Interviewer: This site on GrdX, a protein from Clostridia, sets greasy helical side chains beside charged groups and a loop with exposed backbone. How does one 91-residue minibinder satisfy all of them?

The target sequence: MTSERQYLILTNNPLVKACMAERYEILLLEELTLREILVKARDMVYAGHTLYTHPLAGSVKPNETPYKSVVVSKNPGEFSAEQAGLIAGSIEVCDKLAPRRRALTRSVLEDFRLIDYTLLSGALGFDAAAGLSNAGK

The starting binder: SNMAFIKVANAVKFLRSFVDKLNPKLKKKLIELLDAVDAEVERLSGAGEGPEAMKEALEELADEFLPDDDSVTDILAEVLNHLYQIVVENQ

The predicted pose of the binder on its target:
Amino acid sequence: MTSERQYLILTNNPLVKACMAERYEILLLEELTLREILVKARDMVYAGHTLYTHPLAGSVKPNETPYKSVVVSKNPGEFSAEQAGLIAGSIEVCDKLAPRRRALTRSVLEDFRLIDYTLLSGALGFDAAAGLSNAGK
Amino acid sequence: SNMAFIKVANAVKFLRSFVDKLNPKLKKKLIELLDAVDAEVERLSGAGEGPEAMKEALEELADEFLPDDDSVTDILAEVLNHLYQIVVENQ
Repeated sequence: MTSERQYLILTNNPLVKACMAERYEILLLEELTLREILVKARDMVYAGHTLYTHPLAGSVKPNETPYKSVVVSKNPGEFSAEQAGLIAGSIEVCDKLAPRRRALTRSVLEDFRLIDYTLLSGALGFDAAAGLSNAGK
Repeated sequence: SNMAFIKVANAVKFLRSFVDKLNPKLKKKLIELLDAVDAEVERLSGAGEGPEAMKEALEELADEFLPDDDSVTDILAEVLNHLYQIVVENQ
């Protein structure tokens, strides 16, 4: 994509940083929850940053994933009320997700990280398999 | 519009190219889910249905594939939620 230099990937998923940092600027905030990632994206949208990926539109079933990745513009532009509405709706969807009901093992967390990375890669047209290979995965 | 169906099919195709990187139990179940999604895309697009029918189909697949309370089900839910999001974005 010709606009790739303008992308900032906001994520709490360390696999995204490990696999994509050569091509994209990554803001890795491992300590943030999924909801806190959405709130960070919201604050950036209010400051004029553009959302390039839909942060969370809806859910067929509550799930337990702790990971979220959102692509925003590096630099602010004009504030978009439309995009502010999108991120507000995404936070509402997040609040409807079921609370965590069971401990997640290391293996399950790895699977969640892989799926988040894979879905983000598809949205960006990034070669997920090559990224994993380059990161030694 | 047909855009929702096209984008869901493309997402499925992308996920299929990655399934060999997943643990074997998850791989098997994900392939089953992706096959079911592809079948619904073909059925609904062939019948001239729109994004609302695809949303309903994904909800029905969630009932079928996500009845258990285990880690594989949790991962499959993330995939289904992503596909659902694609449909919502392209209504």

Designer: At the start, binder helix 1 lies against the target's helical surface, while helix 4 spans that surface and the loop. Every structure and binding effect here comes from computation, not measurement. Each round makes swaps in the baseline, the best binder so far.

Interviewer: What does F14Q do in helix 1?

Designer: It is predicted to bind better and becomes the baseline. Phe14 lies against target Thr118, Ser121, Gly122 and Ala128, whereas Gln14 hydrogen-bonds to the Gly122 backbone. Glycine leaves its backbone accessible, which probably suits an amide better than a ring.

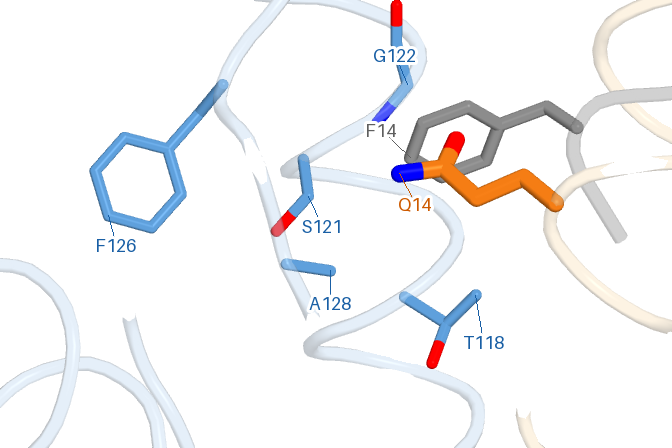
F14Q, with the old side chain gray, the new one orange, and target residues including Thr118, Gly122 and Ala128 blue. Here and below, any dashes link polar atoms that lie close in one sampled model; the text goes by what most predictions agree on, which may be fewer bonds.

Interviewer: And A77S with E89N, in helix 4?

Designer: Predicted affinity is about the same, so the baseline stays. Ser77 keeps alanine's contact with target Asn63 and adds hydrogen bonds to it and the target's Lys61 backbone. Asn89 loses a faint touch on target His54. The new bonds may only repay the cost of shedding water.

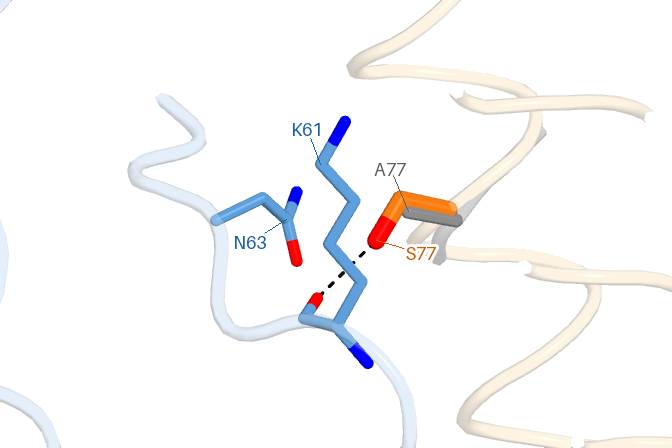
A77S beside target Lys61 and Asn63.

Interviewer: What about D74S and L80V, in the same helix?

Designer: The pair underperforms in silico. Asp74 forms salt bridges with target Arg100 and Arg102, while Ser74 offers hydrogen bonds to target Glu64 and Arg102. Either residue at binder position 80 merely grazes target Val60, so the lost charge is the likelier cause.

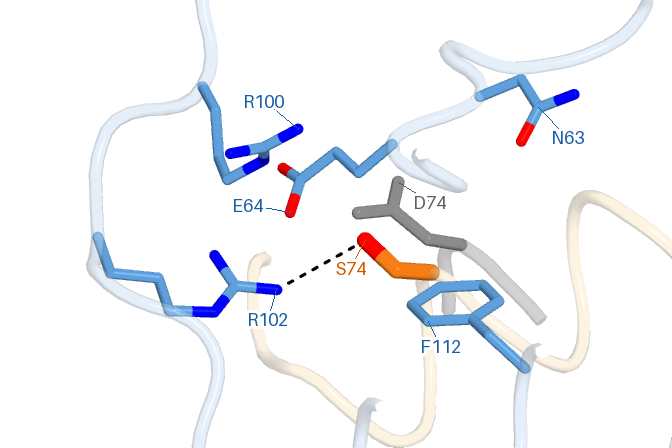
D74S among target Glu64, Arg100, Arg102 and Phe112.

Interviewer: How do K21N in helix 1 and I75V in helix 4 fare?

Designer: They are predicted to weaken binding. Asn21 keeps target Leu114 but loses Leu132, and Val75 keeps target Asp111 and Phe112 but loses Ile115. Reduced nonpolar contact may matter, though neither swap is isolated.

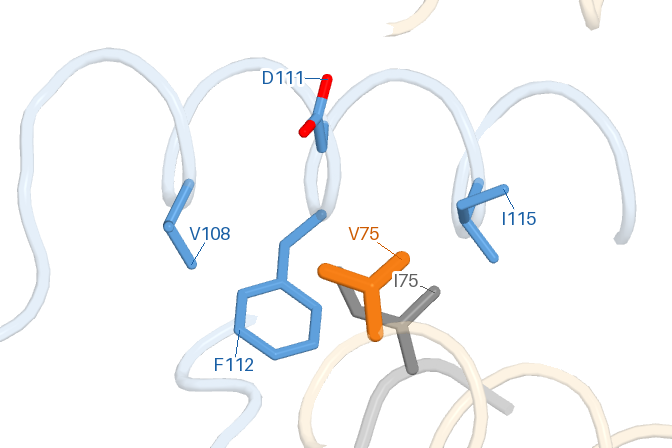
I75V near target Asp111, Phe112 and Ile115.

Interviewer: Take F18Y with N81W.

Designer: That design is far inferior by the score. In the baseline, helix 1's Phe18 nestles among target Thr118, Ala128, Ala129 and Leu132, and helix 4's Asn81 hydrogen-bonds to the target backbone at Val60 and Lys61. The variant cannot be placed reliably, so crowding by the larger side chains is only a guess.

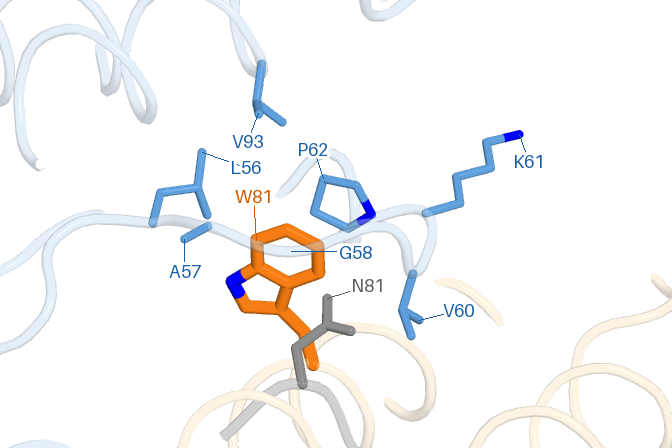
N81W with target residues including Gly58, Val60 and Lys61.

Interviewer: What happens with L22R and L66Y, in the binder's loops?

Designer: Predicted affinity is much lower. Arg22 makes a salt bridge with target Asp111 but gives up leucine's contacts with Leu114 and Ile115. Tyr66 still meets target Lys61, without the backbone hydrogen bond. Binder Asn23 loses hydrogen bonds too. The new charge pair apparently cannot cover these losses.

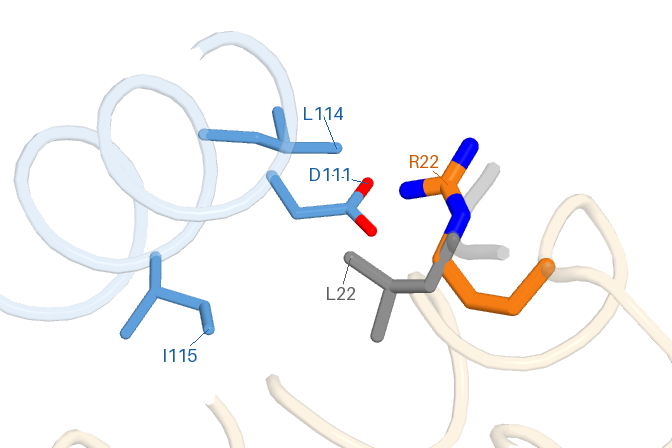
L22R beside target Asp111, Leu114 and Ile115.

Interviewer: And V79P alone?

Designer: It is predicted to bind worse. Both residues touch target Ile115, but proline lacks the backbone hydrogen that a helix uses, so it may strain helix 4.

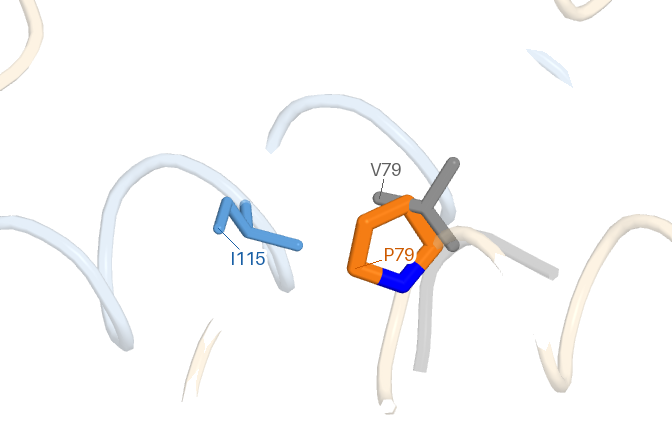
V79P next to target Ile115.

Interviewer: What of D68P and D70Q, in the loop before helix 4?

Designer: They underperform badly in silico. Pro68 loses the hydrogen bond from Asp68's backbone to target Lys61, and binder Leu66 loses its own bond to that lysine. Gln70 drops a marginal contact with target Arg102. A reshaped binder loop could explain this.

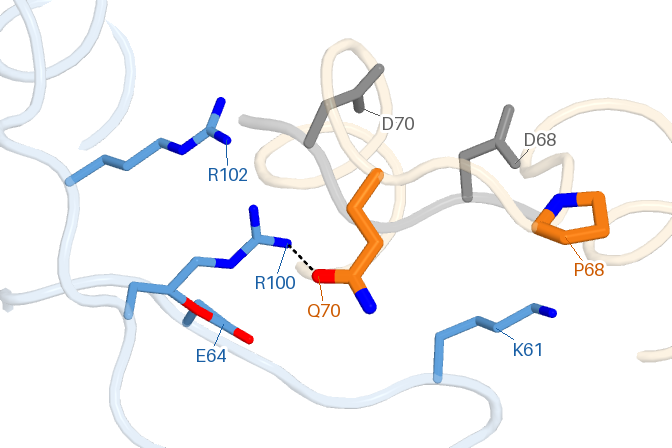
D68P and D70Q with target Lys61, Glu64, Arg100 and Arg102.

Interviewer: Suppose L26R in helix 2 comes with D69W in that loop.

Designer: The result is about level by the score, and neither is kept. Leu26 simply touches target Asp111, whereas Arg26 forms a salt bridge there and hydrogen-bonds to Ser107. Trp69 trades aspartate's salt bridges with target Arg100 and Arg102 for broad surface contact. Gains and losses may cancel.

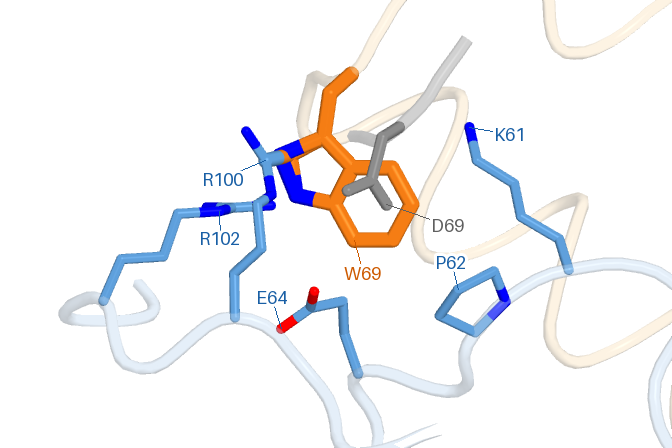
D69W among target Lys61, Pro62, Glu64, Arg100 and Arg102.

Interviewer: How does V79M compare with the baseline?

Designer: It is inferior by the score. Methionine still reaches target Ile115, but contacts shift elsewhere, with binder Leu15 leaving target Thr118 and binder Leu26 leaving Asp111. Taken with proline, this suggests that valine fits here with less disturbance to its surroundings.

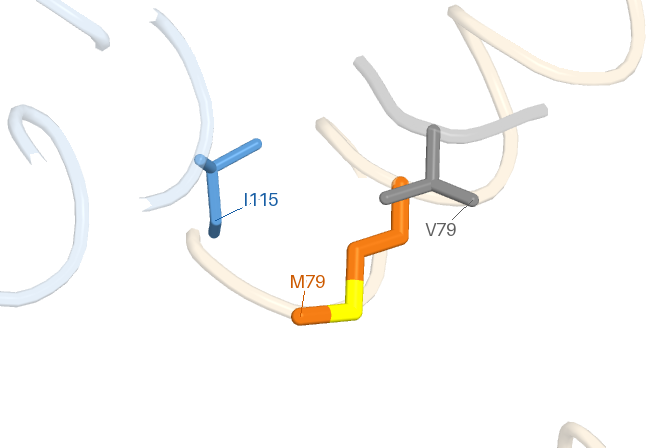
V79M next to target Ile115.

Interviewer: What about L15F in helix 1, with N81H?

Designer: That pair is predicted to bind far worse. Phe15 keeps target Thr118 and Leu119 and adds Ile115. His81 bonds to the target backbone at Ala57, abandoning asparagine's bonds to Val60 and Lys61. I suspect that loss, although the phenylalanine may contribute.

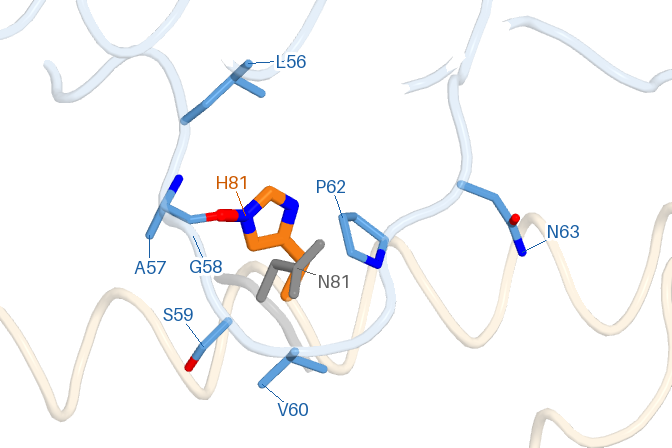
N81H along the target loop, including Leu56, Ala57, Val60 and Pro62.

Interviewer: And L80K with N81S?

Designer: Predicted affinity is sharply lower. Lys80, like leucine, only brushes the target. Ser81 bonds to the target backbone at Ser59 instead of Val60 and Lys61, and binder Leu66 also lets go of Lys61. Every Asn81 replacement has a companion swap, but together they suggest that asparagine's reach, and its ability to both donate and accept hydrogen bonds, suit this loop.

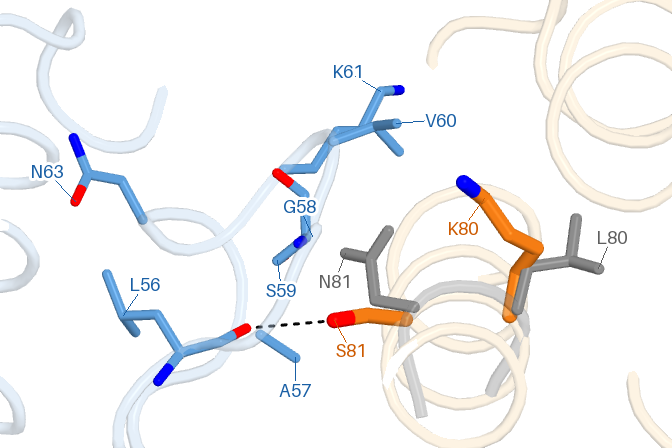
L80K and N81S near target Gly58, Ser59, Val60 and Lys61.

Interviewer: What comes of N23T, in the loop after helix 1, plus I75N?

Designer: The pair outperforms the baseline in silico, and both carry forward. Thr23 keeps side-chain and backbone hydrogen bonds to target Asp111, and rests against Ser107 where asparagine bonded to it. Asn75 leaves target Asp111 but holds Phe112 and Ile115, the latter being the contact Val75 loses. Binder Asp74 gains a bond to the target's Glu64 backbone. The fit may improve overall, but neither swap can take sole credit.

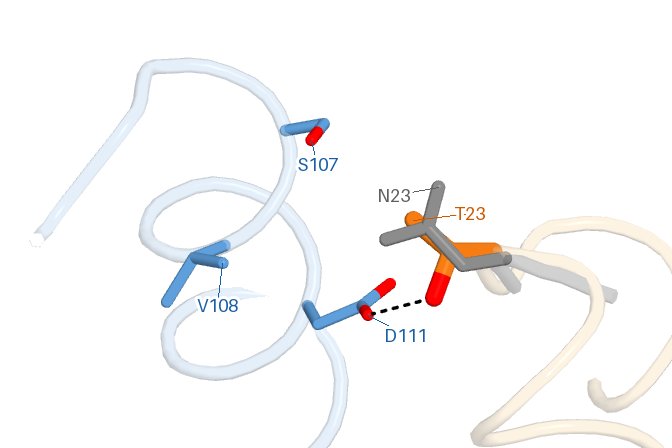
N23T beside target Ser107, Val108 and Asp111.

Interviewer: How about L15F with Q85N in helix 4?

Designer: This round is predicted to weaken binding. Phe15 meets target Thr118 and Leu119, as leucine does. The shorter Asn85 keeps the bond to the target's Gly58 backbone but no longer reaches His54. Either lost reach or the ring's bulk could be responsible.

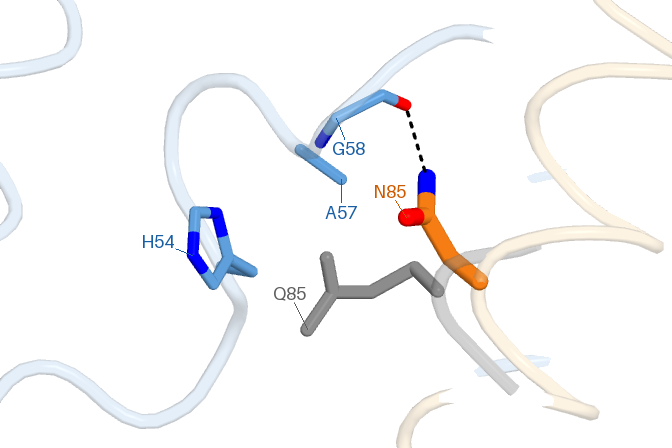
Q85N with target His54, Ala57 and Gly58.

Interviewer: And A11M with F18V, both in helix 1?

Designer: Predicted affinity is higher, making this the baseline. Ala11 has no lasting target contact, while Met11 reaches target Leu119 and Gly122. Val18 keeps target Thr118, Ala128 and Leu132, exchanging Ala129 for Leu114. Binder Gln14 also gains a bond to the Ala128 backbone. Lengthening one greasy side chain while trimming another may seat the helix better.

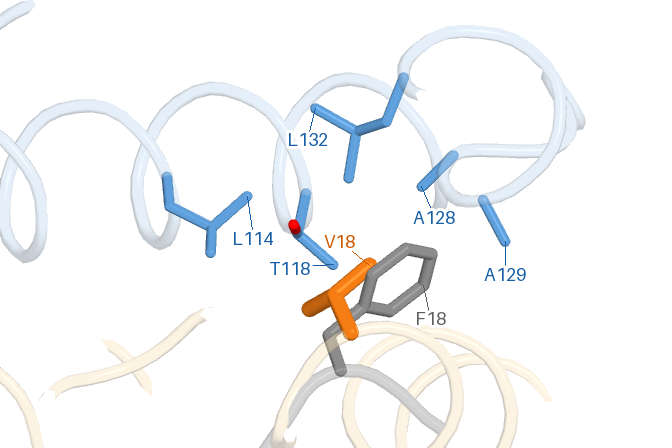
F18V among target Leu114, Thr118, Ala128, Ala129 and Leu132.

Interviewer: What does L66F do?

Designer: It is predicted to bind about equally, so leucine stays. Phe66 leans on target Lys61 but loses the backbone hydrogen bond. That bond therefore seems dispensable here, and its loss alone is unlikely to explain the earlier rounds.

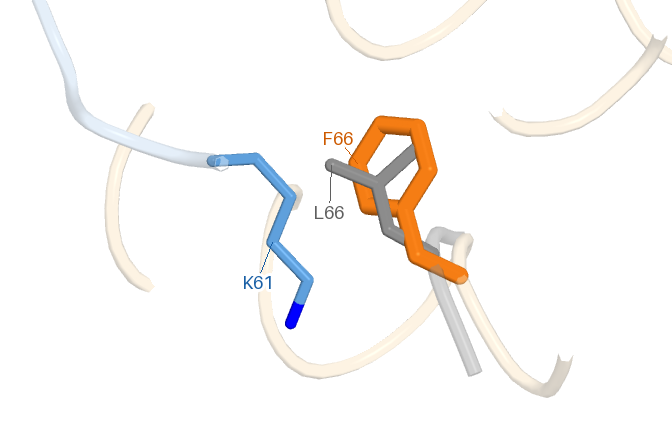
L66F beside target Lys61.

Interviewer: And K21E with L22F?

Designer: There is little difference in silico, and the baseline holds. Glu21 loses lysine's bond to the target's Lys137 backbone and only skims Leu114 and Leu132. Phe22 preserves leucine's contacts with target Asp111, Leu114 and Ile115. Unlike arginine, it keeps that greasy patch covered, which may be why it is tolerated.

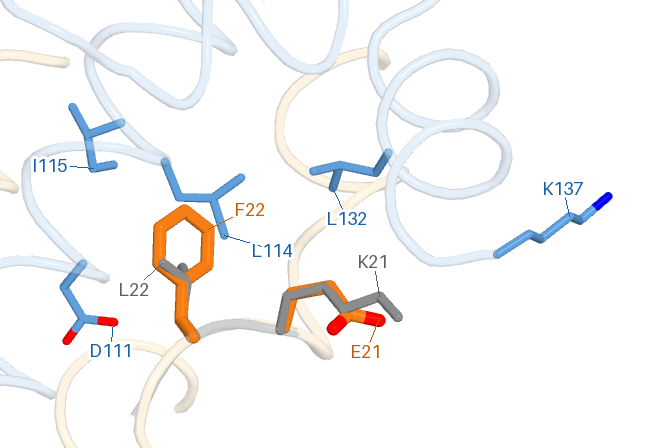
K21E and L22F with target Asp111, Leu114, Ile115, Leu132 and Lys137.

Interviewer: Which design ranks highest overall?

Designer: The one carrying A11M, F14Q, F18V, N23T and I75N. It is predicted to bind far better than the start, with a confidently modelled interface.

Its sequence: SNMAFIKVANMVKQLRSVVDKLTPKLKKKLIELLDAVDAEVERLSGAGEGPEAMKEALEELADEFLPDDDSVTDNLAEVLNHLYQIVVENQ

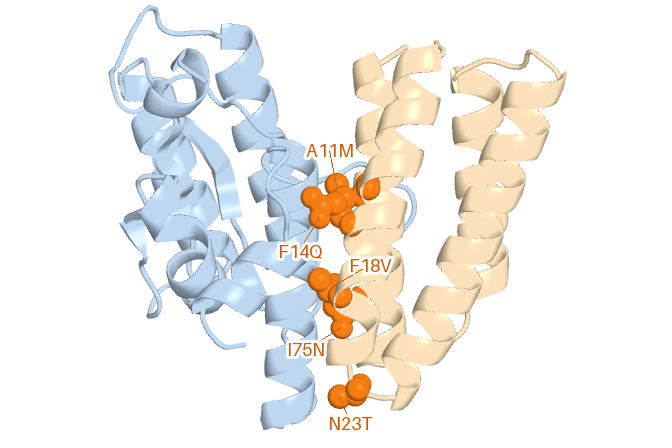
The final complex, with the target pale blue, the binder pale orange, and side chains that differ from the start as orange spheres.

Interviewer: So what does this target want from a binder?

Designer: Against the target's helices, the predictions favor nonpolar side chains: binder Met11, Leu15, Val18, Leu22 and Val79 covering target Leu114, Ile115, Thr118 and Leu119. Around them they favor polar partners, with binder Gln14 bonding to exposed backbone and Thr23 to target Asp111. Binder Asn75 shows that a polar residue can also sit beside this patch.

Along the target's loops, they favor amides at binder Asn81 and Gln85 for backbone hydrogen bonds, and an acid at binder Asp74 facing target Arg102.

They argue against proline or methionine at binder position 79. With less certainty, because the swaps come in pairs, they also disfavor replacing Asn81, placing arginine at 22 or phenylalanine at 15, and changing Asp68 and Asp70 together. An added hydrogen bond or salt bridge does not by itself raise predicted affinity, so weigh each against the contacts it displaces.